# Antibody Fv designs against ESAT-6

The target was the type VII secretion system (Wss) protein ESAT-6 from Chloroflexota: MATTDEKFRALLQDLQELSNYLHGRGDKTRALSQQFAANAQRDASNREFDLNQSRMLDYQHHIWHEIGNKVDQLIKLYEKNN

The starting Fv, numbered sequentially along each chain: VH: EVQLVESGGGLIQPGGSLRLSCVVSGFTLGKVKMSWIRQAPGKGLEWVSVIFDNGFINYADSVKGRFTISRDSSQNTLYLQMNSLRAEDTAVYYCAREKANDYAWGQGTLVTVSS VL: DIQMTQSPSPLSASVGDRVTITCQASQDIFQALNWYQQKPGKAPKLLIHDAIYSAAGVPSRFSGSGSGTDFTFTISSLQPEDIATYYCQQERLSPHTFGGGTKVEIK

Folding the sequences together gives this model.
């Protein structure tokens, strides 16, 4: 049977996994934004759509990292004192 | 060109130990997420372990306490130390890199655990 | 652990057919789902990441959709070179479990 300390450490590990997922999603979204921007520069046939996708994805990647940063702050707060 | 090359597989008896190596080239190990995935002969894929760029590590329950993932960035090598091996650990072991939307896998190394 | 149920298990189709493979997660994984192609004797290749996004260099006939627990992978027009086993994988929470695989064969 897991102790209270063991349960708490398992929770911190799960939160770290969530943070890693959120920042990873941010990195992937940024890479996609850059791909759309590069395609818009290379190919005029769909340029306005590609530029809009690039800008939307750029905005989205910041949101992913902002949420990850909040999870990181919670992890830091509770991990530091234990 | 990104390459991942696994080595260290072979035939071992139950209870034995092996250390798998994954030597990488075309990128620097230590800023990207790396995983070990295995596949028993004729079976599906099974996730084994991960090490994130920030050093956070996790394992499948079936190997927790017996396997240890680690990396040596100076040698561009990812390791999987496998102890207390069981017949169920028989598989081809792949190392994999996840970087944004550009995943790369090695060709695998066979581990056979048999009496 | 999050269980991934993949269907159909084997699938037989003709060249040019639309092929659909589904993957169901035992709990909400948002969009943290990858699709892989594996040919005999080869390492898996990532086709779709985060449920709906194509990996670099992947032909446009491959697509993914879904979020939450229900996900779909589609080959719009099956080609002979698409004979392979396809796997889904969730990456929301460790262990990052795979589906059981779907072997696609030409009829």
């Amino acid at each position: 049977m897991a102790t209270t300390d063991e349960k708490f450490r398992a929770l911190l590990q799960d939160l770290q996994e969530l943070s890693n997922y959120l920042h990873g999603r941010g990195d992937k979204t940024r890479a996609l934004s850059q791909q759309f921007a590069a395609n818009a520069q290379r190919d005029a046939s769909n340029r306005e759509f590609d530029l809009n996708q690039s800008r939307m994805l750029d905005y989205q990647h910041h949101i992913w990292h902002e949420i990850g940063n909040k999870v990181d702050q919670l992890i830091k707060l509770y991990e530091k004192n234990n | 060109e990104v390459q991942l090359v696994e080595s260290g597989g072979g035939l071992i008896q139950p209870g034995g130990s092996l250390r798998l190596s994954c030597v990488v080239s075309g990128f620097t190990l230590g800023k990207v997420k790396m995983s070990w995935i295995r596949q028993a002969p004729g079976k599906g894929l099974e996730w084994v372990s991960v090490i994130f760029d920030n050093g956070f590590i996790n394992y499948a329950d079936s190997v927790k306490g017996r396997f240890t993932i680690s990396r040596d960035s100076s040698q561009n090598t990812l390791y999987l130390q496998m102890n207390s091996l069981r017949a169920e650990d028989t598989a081809v072991y792949y190392c994999a890199r996840e970087k944004a939307n550009d995943y790369a896998w090695g060709q695998g190394t066979l581990v056979t655990v048999s009496s | 652990d999050i269980q991934m149920t993949q269907s159909p298990s084997p699938l037989s189709a003709s060249v040019g057919d639309r092929v659909t493979i589904t993957c169901q997660a035992s709990q909400d994984i948002f969009q943290a789902l990858n699709w892989y192609q594996q040919k005999p004797g080869k390492a898996p290749k990532l086709l779709i990441h985060d449920a709906i996004y194509s990996a670099a260099g992947v032909p446009s006939r491959f697509s993914g959709s879904g979020s939450g627990t229900d996900f779909t992978f589609t080959i719009s027009s099956l080609q002979p070179e698409d004979i392979a086993t396809y796997y889904c994988q969730q990456e929301r929470l460790s262990p990052h479990t795979f589906g059981g695989g779907t072997k696609v064969e030409i009829k």

Nothing was tested at the bench; all structures and binding effects are model predictions.

## 1. Light-chain Y53L/S94I

Tyr53 in CDR-L2 rested on target Leu32, and Ser94 in CDR-L3 hydrogen-bonded to target Glu17. Of the starting design and this mutant, the better predicted binder was the starting design, by far. The mutant could not be placed reliably on the target. Isoleucine cannot replace serine's side-chain hydrogen bond, but either edit could have been responsible, and neither was kept.

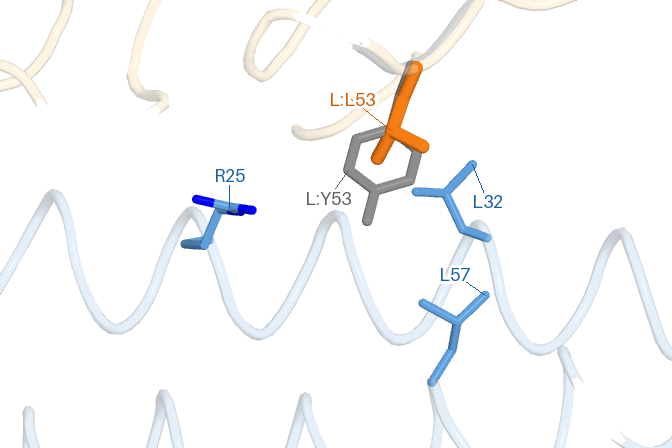
Light-chain Y53L overlaid on the earlier pose near Arg25, Leu32 and Leu57, with the old side chain gray, the new one orange and target residues blue. Dashes in these pictures mark polar contacts in a single prediction; the text follows the consensus of the predictions, so the two can differ.

## 2. Light-chain S94P

This edit changed only Ser94, the hydrogen-bond partner of target Glu17. With proline there, predicted affinity was much lower, and no dependable pose emerged. Proline has neither a hydroxyl nor a backbone NH to offer a carboxylate, and it may also have distorted the loop. Serine stayed.

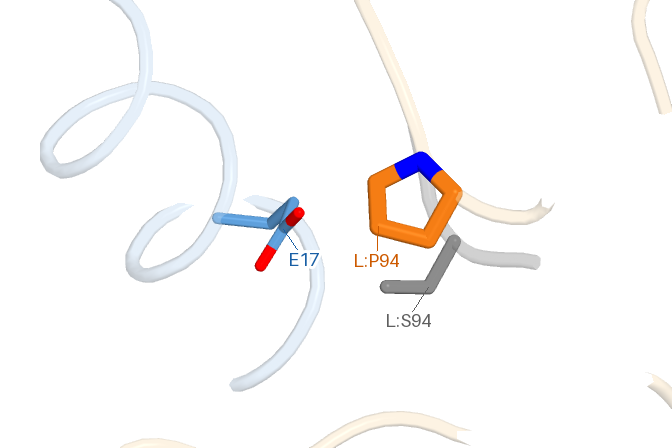
Light-chain S94P with target Glu17.

## 3. Light-chain A32S

Ala32 in CDR-L1 lay against target Tyr21. The serine mutant showed enhanced binding in the model and became the working design.

Ser32 hydrogen-bonded to Tyr21, while heavy-chain Ala100 and Asn101 gained hydrogen bonds to target Lys28. Heavy-chain Phe52 lost its packing on Glu17, light-chain Gln31 its hydrogen bond to Arg25, and light-chain His49 its contact with Lys28. The benefit may have come from this wider resettling as much as from the added hydroxyl.

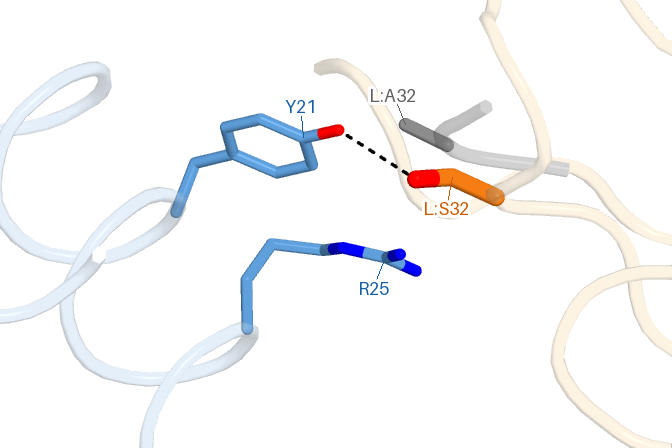
Light-chain A32S with target Tyr21 and Arg25.

## 4. Light-chain S94T

In the working design, Ser94 bonded to target Glu17 through both backbone and side chain. Introducing threonine kept predicted affinity about level. Thr94 made both hydrogen bonds and also packed against Glu17. Retaining the hydroxyl probably explained the tolerance, but the extra methyl brought no clear advantage, and the edit was not adopted.

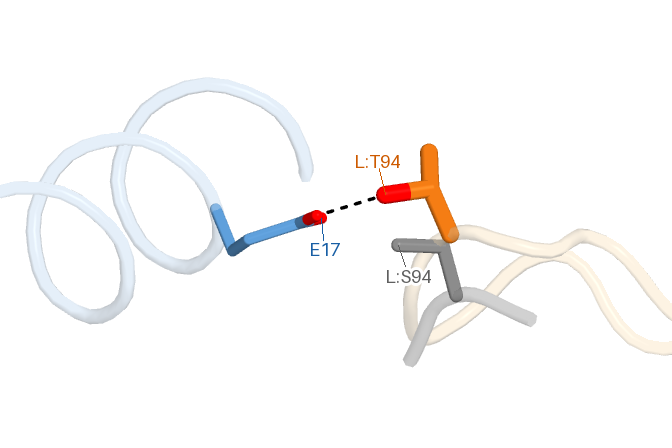
Light-chain S94T with target Glu17.

## 5. Heavy-chain A100G

Ala100 in CDR-H3 made a backbone hydrogen bond to target Lys28. Between the working design and the glycine mutant, neither was clearly the better predicted binder. Gly100 kept the bond, and heavy-chain Glu98 gained a salt bridge to Lys28. A contact made by the backbone apparently had little need of alanine's methyl. The working design was unchanged.

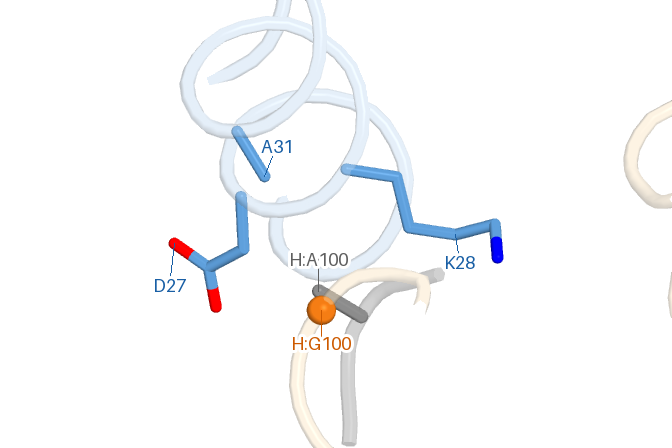
Heavy-chain A100G with target Asp27, Lys28 and Ala31.

## 6. Heavy-chain Y103A

Tyr103, also in CDR-H3, hydrogen-bonded to target Lys28. Once it was cut back to alanine, computed affinity was lower. Ala103 made no consistent target contact, and heavy-chain Asn101 lost a hydrogen bond to Lys28 too. The tyrosine probably both engaged the lysine and helped position the loop around it, and it was retained.

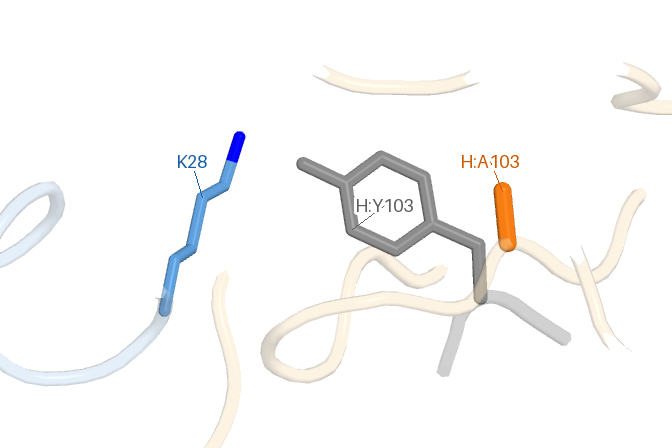
Heavy-chain Y103A with target Lys28.

## 7. Heavy-chain N58R

Asn58 in CDR-H2 only grazed target Glu17. Predicted binding was enhanced in the arginine mutant, which became the working design.

Arg58 formed salt bridges with Asp14 and Glu17, hydrogen-bonded to the Gln13 backbone, and packed against Gln13 and Glu17. Light-chain His49 also picked up contact with target Leu32. Asp14 and Glu17 lie about one helical turn apart, and a long, positively charged side chain seemed well suited to spanning them.

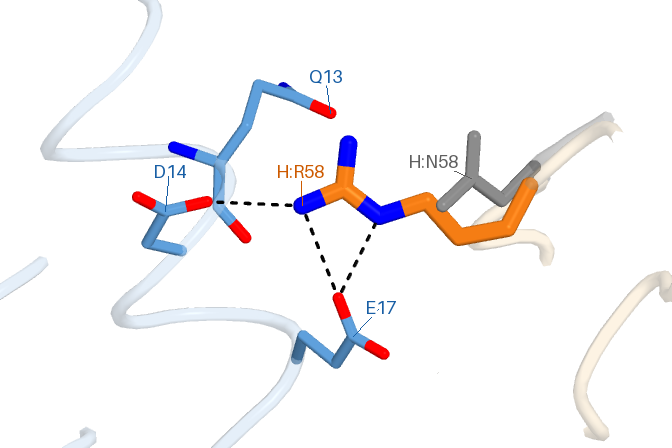
Heavy-chain N58R with target Gln13, Asp14 and Glu17.

## 8. Heavy-chain F52R and light-chain Y53V

Phe52 in CDR-H2 packed against target Asn20, and Tyr53 against target Leu32. Introducing both edits sharply lowered predicted affinity, leaving the binding mode uncertain. Losing an aromatic ring from each chain may have removed too much packing surface, though the two effects could not be separated. Both edits were dropped.

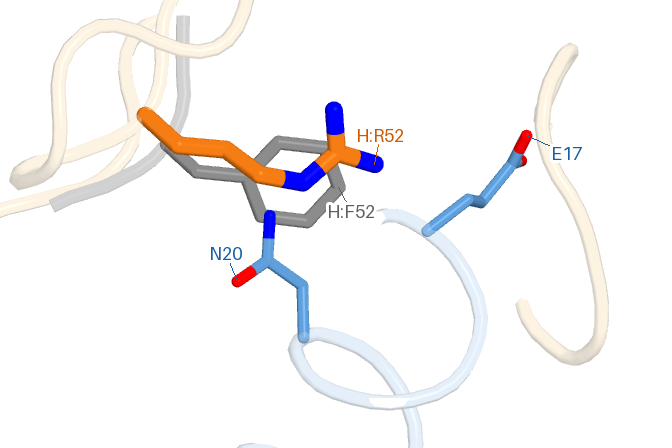
Heavy-chain F52R overlaid on the earlier pose, with target Glu17 and Asn20.

## 9. Light-chain S32R/R92P

Both original residues met target Tyr21, Ser32 through a hydrogen bond and Arg92 in CDR-L3 through packing. Of the two designs, the working design was much the better predicted binder. The mutant had no credible pose. Arginine at 32 may have been too large and too close to target Arg25, while proline at 92 may have sacrificed packing or bent the loop. Neither was carried forward.

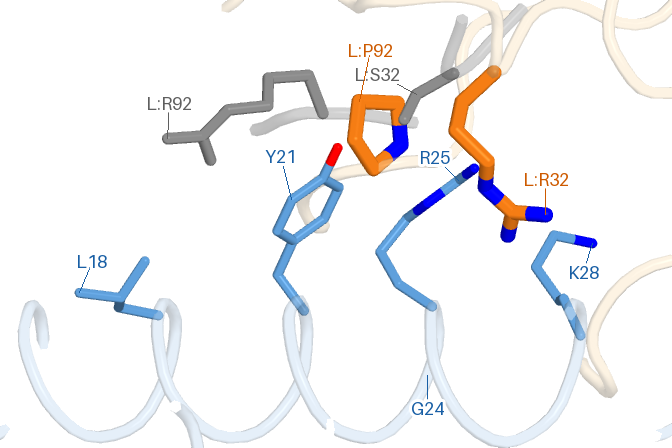
Light-chain S32R/R92P overlaid on the earlier pose, with target Leu18, Tyr21, Gly24, Arg25 and Lys28.

## 10. Heavy-chain F52W and light-chain Q31I

Phe52 lay against target Asn20, while Gln31 in CDR-L1 by now scarcely reached target Arg25. With both edits in place, predicted affinity was higher, and this mutant became the working design.

Trp52 covered Glu17 as well as Asn20, and Ile31 packed on Arg25. Heavy-chain Arg58 lost its packing on Glu17 but kept the salt bridge, and light-chain Phe30 lost contact with Arg25. Polar side chains have carbon stems that a broad ring or branched hydrocarbon can cover, which may explain the gain. Neither edit was tested alone.

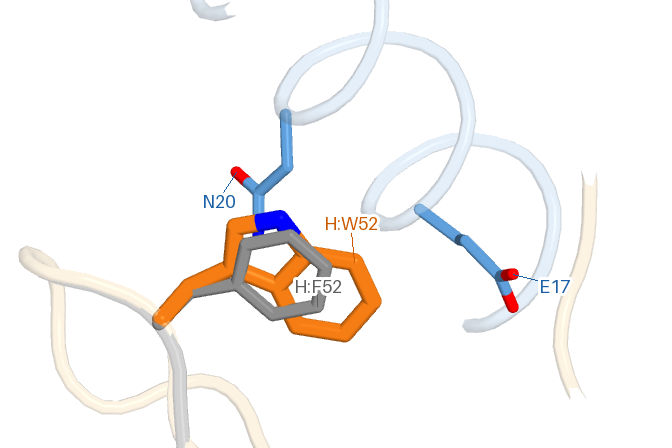
Heavy-chain F52W with target Glu17 and Asn20.

## 11. Light-chain Y53F

Tyr53 still leaned on target Leu32. In the phenylalanine mutant, modelled binding was essentially preserved. Phe53 packed on the same leucine, suggesting that the ring supplied the contact and the hydroxyl added little. The working design kept tyrosine.

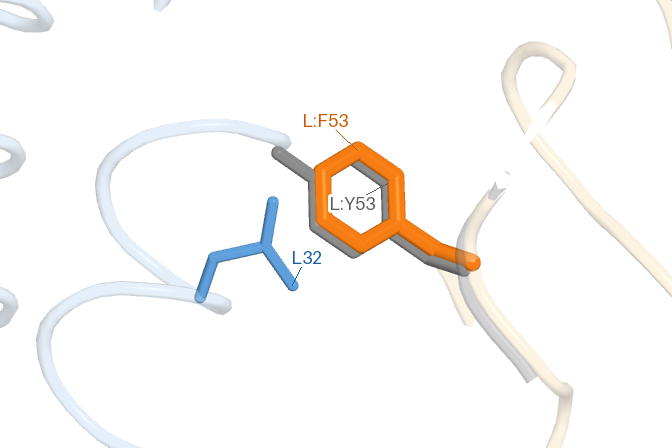
Light-chain Y53F with target Leu32.

## 12. Heavy-chain R58Y

Arg58 held target Gln13 and formed salt bridges with Asp14 and Glu17. Introducing tyrosine greatly lowered predicted affinity, and the model found no convincing complex. Tyrosine cannot form those salt bridges, but earlier designs had docked with neutral asparagine here, so the rigid ring may also have fitted poorly. Arginine stayed.

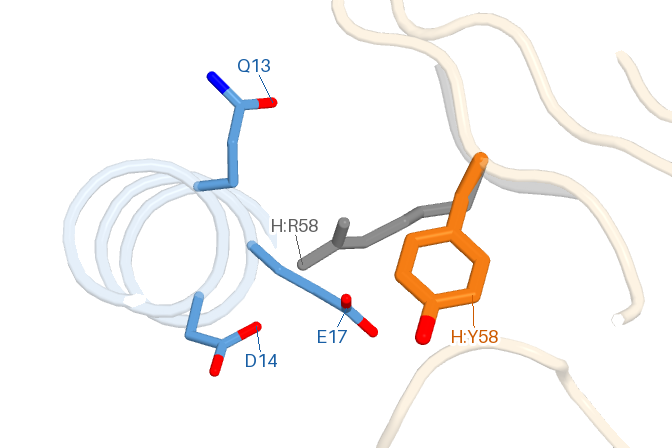
Heavy-chain R58Y overlaid on the earlier pose, with target Gln13, Asp14 and Glu17.

## 13. Heavy-chain N54P and light-chain S32G

Asn54 in CDR-H2 hydrogen-bonded to target Asn20, and Ser32 to target Tyr21. The working design was a far better predicted binder than this mutant, whose placement was unreliable. Both hydrogen-bonding side chains were gone, and proline and glycine could each have altered a loop's shape. The cause could not be assigned to one edit, and both were discarded.

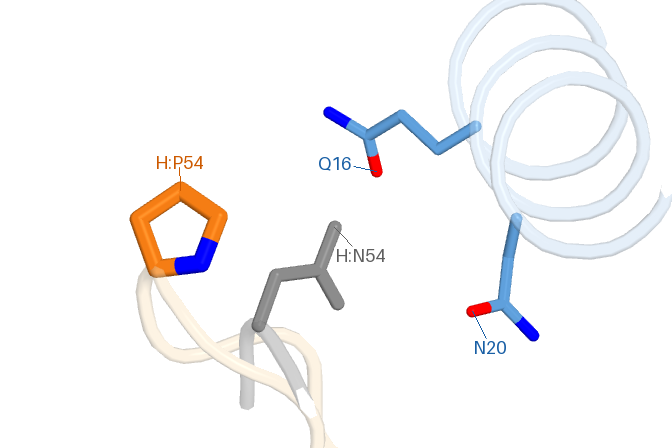
Heavy-chain N54P with target Gln16 and Asn20.

## 14. Light-chain S94K

Ser94 still made its two hydrogen bonds to target Glu17. Once lysine replaced it, expected affinity was much lower, with no trustworthy pose. Although lysine complements glutamate in charge, this position apparently called for a short hydroxyl-bearing side chain, and heavy-chain Arg58 already paired with Glu17. Serine was retained.

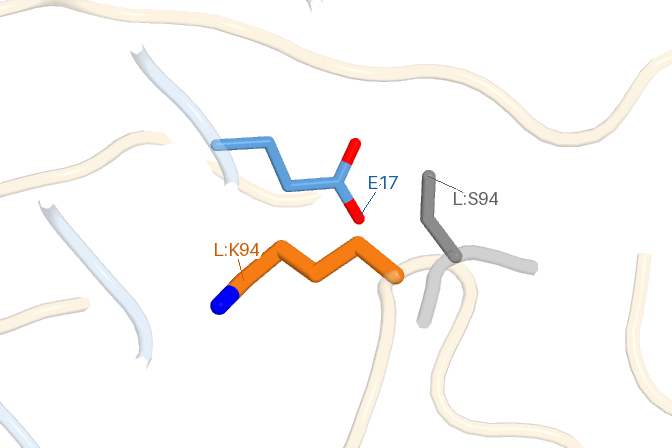
Light-chain S94K overlaid on the earlier pose, with target Glu17.

## 15. Light-chain S32V/S94T

Ser32 hydrogen-bonded to target Tyr21, and Ser94 to target Glu17. The double mutant roughly preserved predicted binding and was not adopted.

Thr94 again kept both hydrogen bonds and packed on Glu17. Val32 packed against Tyr21 and Arg25, while light-chain Ile31 lost its Arg25 contact. Since S94T alone had made little difference earlier, compact packing at 32 could probably stand in for the hydrogen bond.

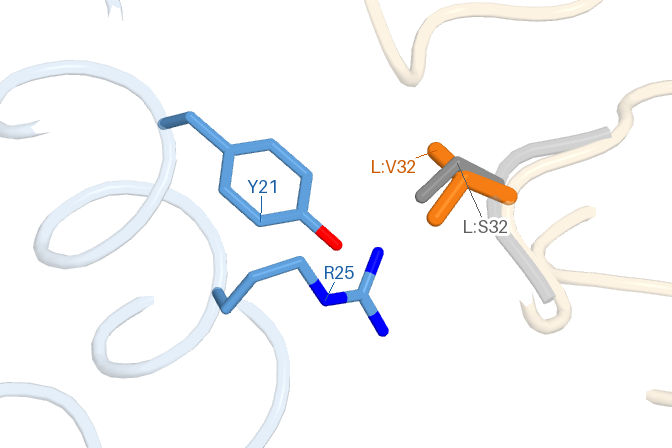
Light-chain S32V with target Tyr21 and Arg25.

## The final design and what the target favors

The best design was mutant 10, carrying heavy-chain F52W/N58R and light-chain Q31I/A32S. It had a confidently modelled interface and was predicted to bind far better than the starting design.

Its sequence: VH: EVQLVESGGGLIQPGGSLRLSCVVSGFTLGKVKMSWIRQAPGKGLEWVSVIWDNGFIRYADSVKGRFTISRDSSQNTLYLQMNSLRAEDTAVYYCAREKANDYAWGQGTLVTVSS VL: DIQMTQSPSPLSASVGDRVTITCQASQDIFISLNWYQQKPGKAPKLLIHDAIYSAAGVPSRFSGSGSGTDFTFTISSLQPEDIATYYCQQERLSPHTFGGGTKVEIK

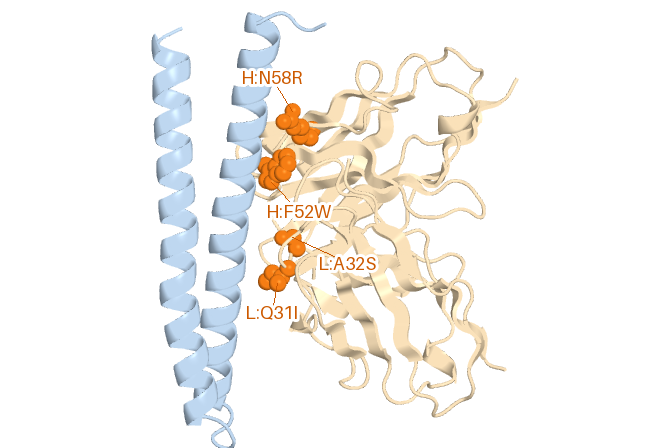
The final complex, with the target pale blue, the binder pale orange and side chains that differ from the start as orange spheres.

At the acidic patch of target Asp14 and Glu17, the predictions favored arginine at heavy-chain 58 and serine or threonine at light-chain 94. Alongside, they favored an aromatic residue at heavy-chain 52, with tryptophan covering Glu17 and Asn20 in the best design. Heavy-chain Asn54 bonded to Asn20, and the unvaried Phe56 packed on Gln13, Gln16 and Glu17.

Around target Tyr21 and Arg25, they favored a small residue at light-chain 32, serine or apparently valine. Light-chain Ile31 packed on Arg25, though its benefit was seen only together with Trp52. Light-chain Arg92 lay against Tyr21, and Phe30 against target Trp64.

Target Lys28 drew acidic and hydrogen-bonding partners: heavy-chain Glu98, Asn101, Tyr103 and the backbone of 100, plus light-chain Asp50, which also paired with Arg25. Target Leu32 was served equally by tyrosine or phenylalanine at light-chain 53.

The predictions argued against proline or lysine at light-chain 94, tyrosine at heavy-chain 58 and alanine at heavy-chain 103. Other warnings were less certain because those edits came only in pairs: arginine at heavy-chain 52, proline at heavy-chain 54 or light-chain 92, arginine or glycine at light-chain 32, leucine or valine at light-chain 53, and isoleucine at light-chain 94.